Editing a minibinder against a Bacillota single-stranded DNA-binding protein

The starting design was a 71-residue minibinder that rested its first two helices against a single-stranded DNA-binding protein from Bacillota. Every structure and binding effect here was computed, not measured.

Target sequence: MNKVMLIGRICNDLKKKYIGDSTVVQVSLAVQRRFKNSKNEYDTDFVQCELWGHNADFLEKNFSKGDMVAFEGAIRNNNYEKDGVKHYSNKIVVESVYFTGSTLMKKKQ

Starting design: SDSDLTYQDQFILRPARYLARNYPNPTDRQRRRIGRLFEAFERRAARVTSDAELDALAAEAMARMDEVFRQ

Predicted complex (target, then binder):
Amino acid sequence: MNKVMLIGRICNDLKKKYIGDSTVVQVSLAVQRRFKNSKNEYDTDFVQCELWGHNADFLEKNFSKGDMVAFEGAIRNNNYEKDGVKHYSNKIVVESVYFTGSTLMKKKQ
Amino acid sequence: SDSDLTYQDQFILRPARYLARNYPNPTDRQRRRIGRLFEAFERRAARVTSDAELDALAAEAMARMDEVFRQ
Repeated sequence: MNKVMLIGRICNDLKKKYIGDSTVVQVSLAVQRRFKNSKNEYDTDFVQCELWGHNADFLEKNFSKGDMVAFEGAIRNNNYEKDGVKHYSNKIVVESVYFTGSTLMKKKQ
Repeated sequence: SDSDLTYQDQFILRPARYLARNYPNPTDRQRRRIGRLFEAFERRAARVTSDAELDALAAEAMARMDEVFRQ
């Protein structure tokens, strides 16, 4: 099983790219931790997410930088090699996009 | 439990999935009403620790959502 569920804020401007007949959008999602640290502050995780096709189109149409959003998806490898050194990284490939309460209440322009 | 916080976060998604599946084209008024409903649910869900309470909150939220779309 490979399932990820995220709720967070979009950190970047949403720019669709075209790869052949497909669309893609890259998102850095700020996910706040539920527990305060020793300084009585909430830590934030920045999660790299990738949306394709209908999901990319839907996100670009309905969401903007700073909006809360809910994602379901899967972890995929994002590994690369530079100067003979392997770098192990991950990305989230988004399978579903959902509104949150705050984004639902936002007025459309 | 080793995933208590992750489990509570999953309950936030239940009303959102229900909306997307059953009511994909809300009016602006319906969107605002559902938005307030989601925020109330999210606040309440963050404070409970039992599965039965979380199930009841999610069922309440979805029933309230059905009421919004009956009008």

The binder's first helix ran from the target's R34 loop across strand residues M5, I7, E72 and Y98. Its second helix lay against the target's F99 and a helical stretch including G101, L104 and M105. Each design below edited the running best, initially this one.

The first design made R31→V and R36→I in the second helix, where R31 lay against target F99 and L104, and R36 against target M105. For this variant, the predicted strength of binding shrank. No reliable pose emerged. Short, branched side chains may not reach surfaces that arginine's long stem can cover.

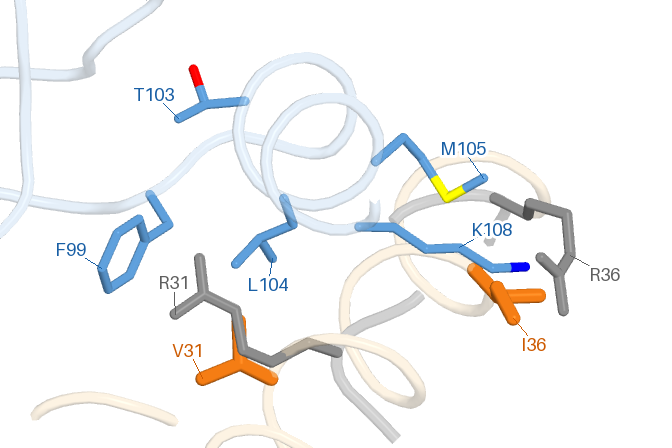
R31→V and R36→I near target F99, L104 and M105, with old side chains gray, new ones orange and target residues blue. These views use one predicted model apiece and draw its polar contacts as dashes; some don't hold up in repeat predictions, and the text doesn't count them.

Next came D9→E, G35→A and A45→V. D9 formed a salt bridge with target R34, G35 grazed target G101, L104 and M105, and A45 had no lasting contact. Of the two designs, the better predicted binder was the running best. The variant could not be placed with confidence. Glutamate kept the charge, so its extra length or crowding at position 35 may have mattered.

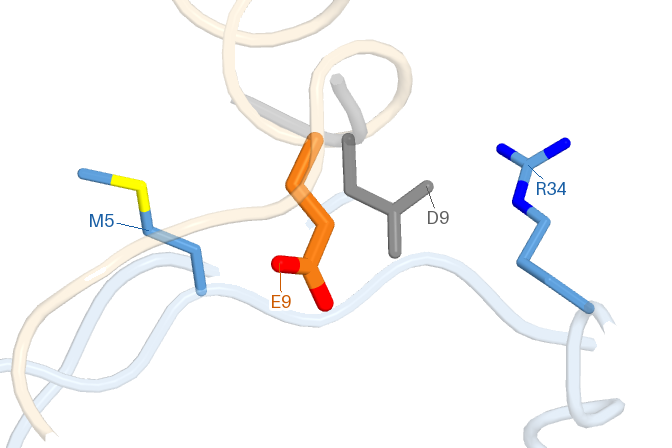
D9→E near target M5 and R34, with the variant laid onto the earlier pose.

Another design combined L5→M, R17→Q and F38→Y. L5 leaned on target R34, R17 paired with target E72 while lying against Y98, and F38 covered target G101 and L104. Relative to the running best, these edits weakened the predicted association. The pose was uncertain. Glutamine cannot form arginine's salt bridge, a plausible cost, though the edits were not separated.

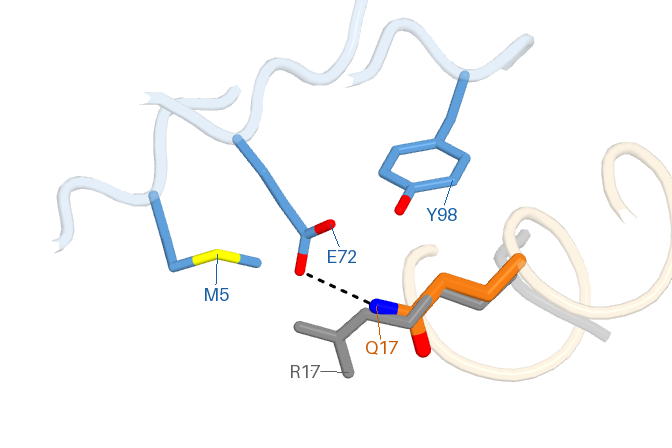
R17→Q near target M5, E72 and Y98.

Q8→R, A16→G and F38→L followed. Q8 had no steady partner, A16 sat on target Y98, and F38 on target G101 and L104. The affinity prediction came back down. Without a dependable pose, no contact explained this, although two interface side chains had shrunk at once.

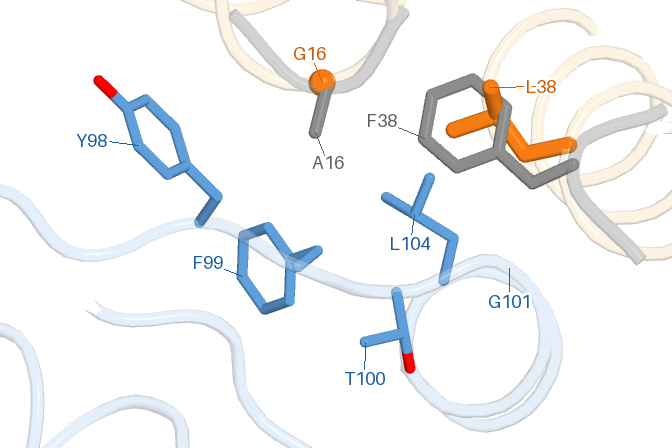
F38→L and A16→G near target Y98, G101 and L104.

R17→Q was then joined by L19→E and A46→F. R17 held target E72 and Y98, L19 touched target L104, and A46 made no stable contact. This entry was a predicted regression from the running best. It found no convincing pose. Besides removing a positive charge near an acid, it put a carboxylate beside a leucine, probably a poor match.

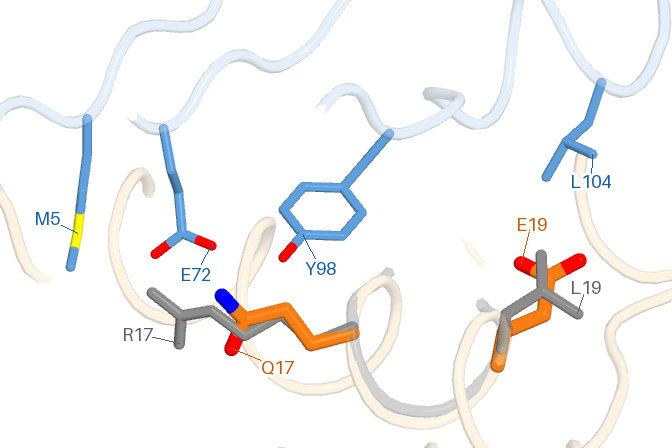
R17→Q and L19→E near target E72, Y98 and L104, with the variant laid onto the earlier pose.

D2→Q and S3→A changed the binder's N-terminal loop, where neither residue touched the target consistently. With these edits, the modelled association seemed to improve, and both were carried forward. The new residues made no steady contact either. Elsewhere, binder R31 gained a hydrogen bond to the backbone of target T103, and binder D9 lost its salt bridge to target R34. Any benefit was presumably indirect.

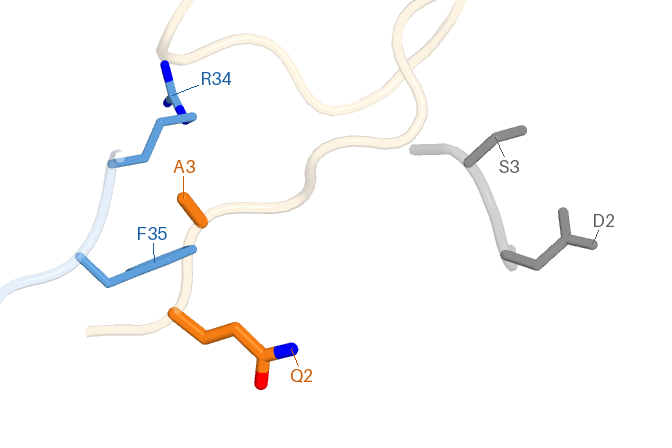
D2→Q and S3→A near target R34 and F35, with the earlier binder laid onto the variant's pose.

The next design carried D9→Q, R17→E and F38→L. D9 now only brushed target M5, R17 still engaged target E72 and Y98, and F38 target G101 and L104. For this variant, the predicted strength of binding shrank sharply. No trustworthy pose remained. The likeliest cause was the charge reversal at 17, which would set one acid against another.

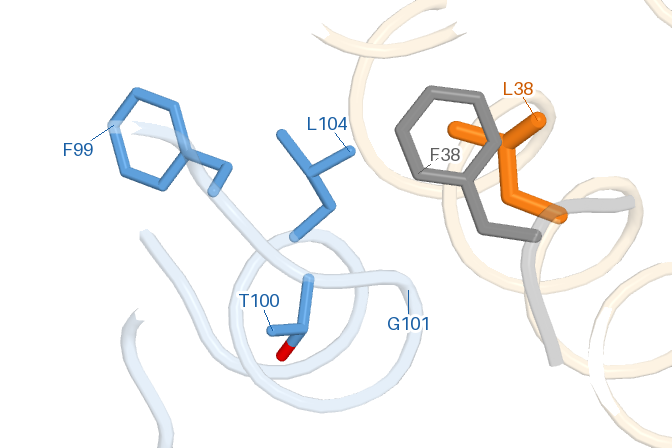
F38→L near target F99, G101 and L104.

I34→M was a single edit to a second-helix residue that just reached target L104. Between the variant and the running best, the predictions preferred the running best. The variant's placement was unresolved. A longer, more flexible side chain may fit this spot poorly.

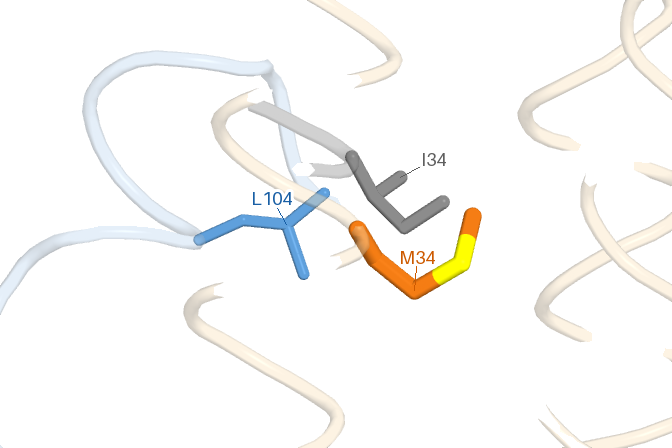
I34→M beside target L104.

A3→E, G35→D and E39→A came together. A3 had no regular contact, G35 skimmed target G101, L104 and M105, and E39 rested on target G101 and M105. Relative to the running best, they greatly weakened the predicted association. There was no credible pose to inspect. Aspartate may have forced bulk and charge into a tight, largely nonpolar space, while alanine offered less surface at 39.

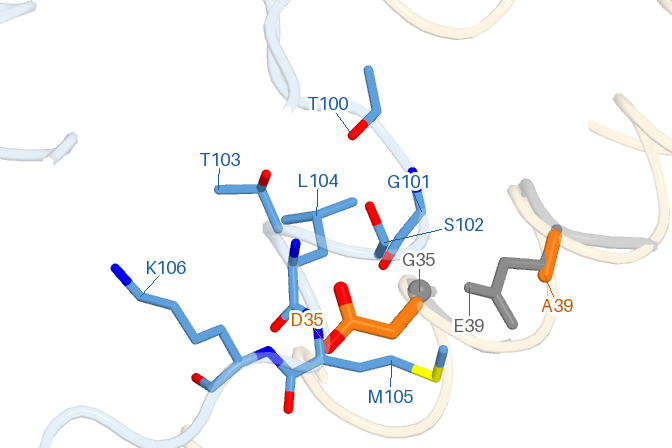
G35→D and E39→A near target G101, L104 and M105, with the variant laid onto the earlier pose.

Then came D9→N, F38→L and E39→I. D9 grazed target M5, F38 met target G101 and L104, and E39 met target G101 and M105. The affinity prediction came back up, making this the running best. N9 had no steady contact, L38 kept target G101, and I39 lay on target G101 and S102. Binder R31 lost its hydrogen bond to target T103 but also its unfavorable closeness to target K108. Isoleucine may suit this patch better than a charged residue, though no edit was isolated. F38→L had appeared in two losing designs, so its effect evidently depended on, or was outweighed by, its companions.

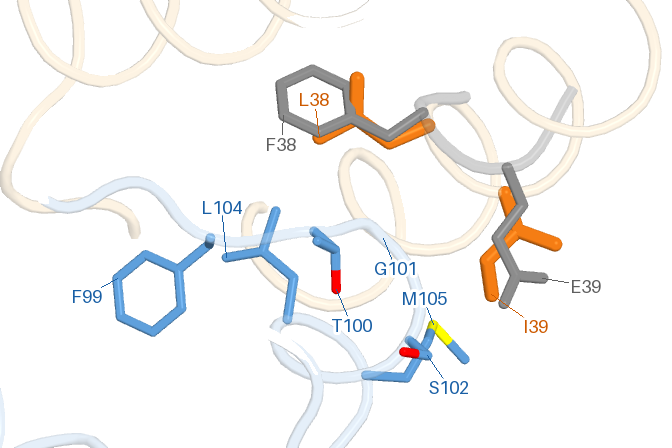
F38→L and E39→I near target G101, S102, L104 and M105.

I34→V revisited the isoleucine that lightly touched target L104. This entry was a predicted improvement on the running best and was kept. V34 packed properly against target L104. Binder L5 gained contact with target R33, Q8 hydrogen-bonded to target R34, and N9 reached target M5, while binder L13 left target E72. Given the methionine result, a compact side chain here probably let the binder seat more closely.

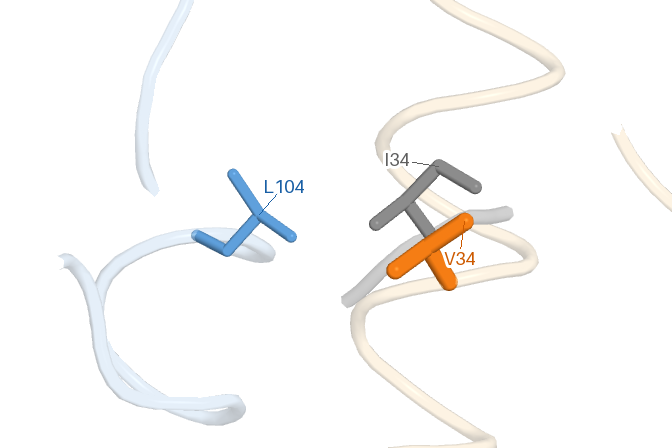
I34→V beside target L104.

L5→Q and L13→G replaced two first-helix leucines. L5 lay on target R33 and R34, and L13 on target M5, I7, A70 and Y98. With these edits, the modelled association seemed to deteriorate. Q5 had no lasting contact, G13 scarcely reached target I7, and the pose shifted. Binder F11 found target M5 and binder R21 paired with target E72, but binder Q8 and N9 lost their hydrogen bonds to the target. The new contacts apparently could not replace the leucines' hydrophobic packing.

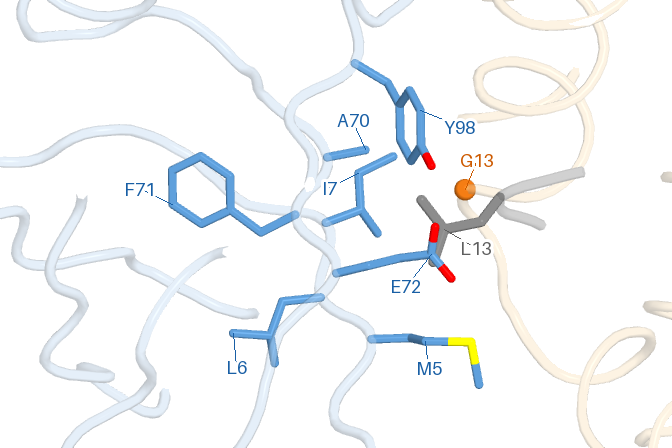
L13→G near target M5, I7, A70 and Y98.

T6→S, A16→G and L19→F also changed the first helix. T6 brushed target M5, A16 sat on target Y98, and L19 on target L104. For this variant, the predicted strength of binding shrank. S6 made no steady contact, G16 only skimmed target Y98 and F99, and F19 stayed on target L104. Binder I12 lost target R34. Possibly the smaller residues gave up packing that the new ring did not repay.

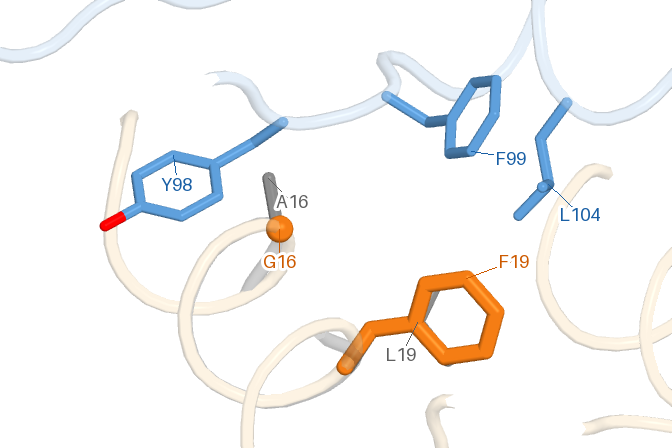
A16→G and L19→F near target Y98, F99 and L104.

A16→G and L19→F, at the same contacts with target Y98 and L104, were then combined with P15→Q, at a position without a steady target partner. Of the two designs, the better predicted binder was the variant, which became the running best. Q15 stayed clear of the target and G16 again skimmed it, but F19 now covered both target F99 and L104. Binder D4 gained a salt bridge to target R34 and contact with F35, and binder T6 hydrogen-bonded to target R34. Binder L5 left target R33, and the hydrogen bonds from binder Q8 and N9 went. Removing a helix-distorting proline may have helped seat the ring, although this design also differed from the previous one in keeping T6.

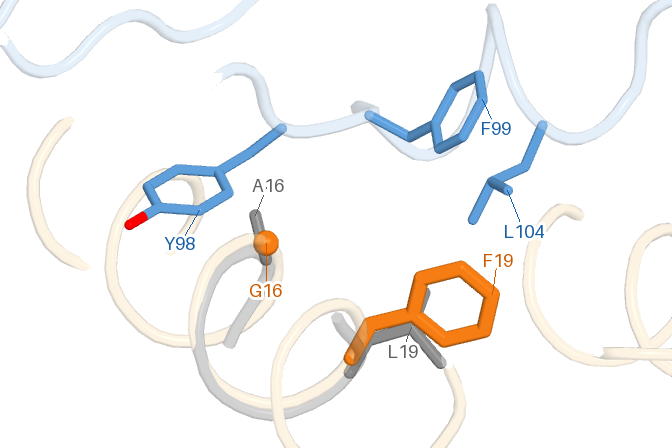
L19→F and A16→G near target Y98, F99 and L104.

T6→S was next made alone, at the threonine hydrogen-bonded to target R34. Relative to the running best, it left the predicted association about the same and was not kept. S6 still touched target R34, without the hydrogen bond. Binder D4 lost target R34 and F35, and I12 lost target T100, while binder L13 gained target I7. Those particular loop contacts therefore looked dispensable.

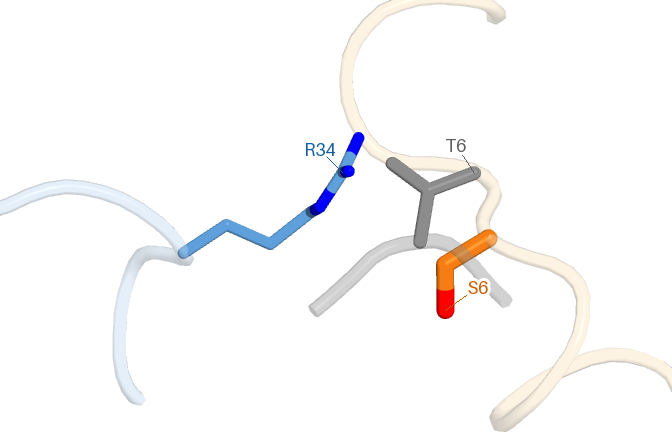
T6→S beside target R34.

A3→L was paired with R17→Q. A3 lightly touched target R34, F35 and Y42, and R17 held target E72 and Y98. The affinity prediction came back down. L3 made the same faint contacts, and Q17 kept target Y98 but offered target E72 only a hydrogen bond. Losing the charge pairing was the likely cost, consistent with every other design that replaced R17.

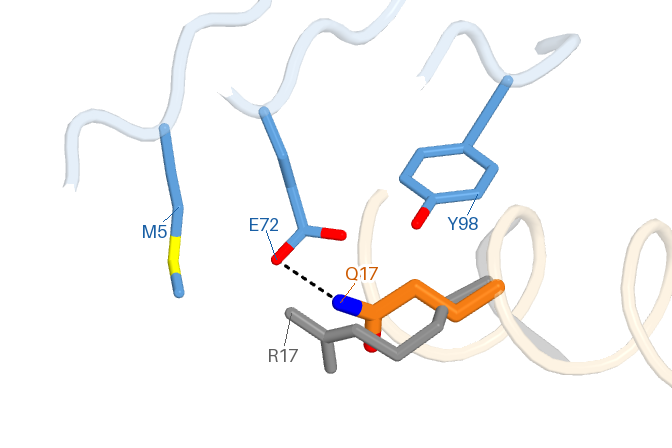
R17→Q near target M5, E72 and Y98.

The best design overall carried D2→Q, S3→A, D9→N, P15→Q, A16→G, L19→F, I34→V, F38→L and E39→I. It was predicted to bind far better than the start, with a confidently modelled interface.

Final design: SQADLTYQNQFILRQGRYFARNYPNPTDRQRRRVGRLLIAFERRAARVTSDAELDALAAEAMARMDEVFRQ

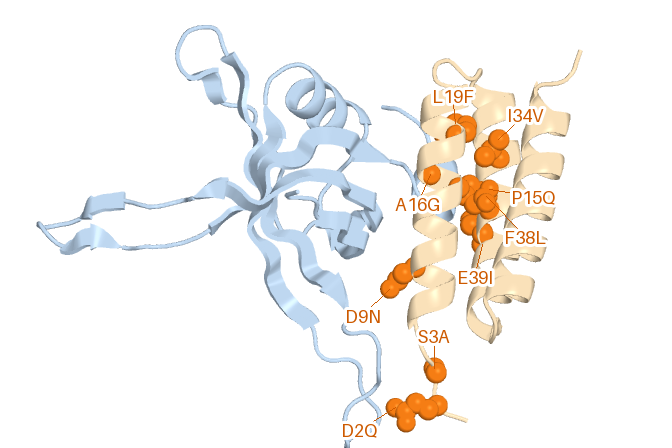
The whole final complex, target pale blue and binder pale orange, with side chains that differ from the start as orange spheres.

For this target, the predictions favor hydrophobic packing around one preserved salt bridge. On the binder, that means arginine at 17 for target E72 and Y98, leucine at 13 for the target's strands, and leucine at 5 for its R34 loop. Target F99 and L104 appear to suit a long arginine at binder position 31 and phenylalanine at 19, the latter favored only alongside Q15 and G16. Compact valine at binder position 34, against target L104, has the clearest single-edit support, and isoleucine at 39 fits over target G101, S102 and M105. Mostly on the evidence of combined edits, the predictions disfavor acids at binder positions 17, 19 and 35, glutamine at 17, methionine at 34, enlarging G35, and stripping away the leucines at 5 and 13.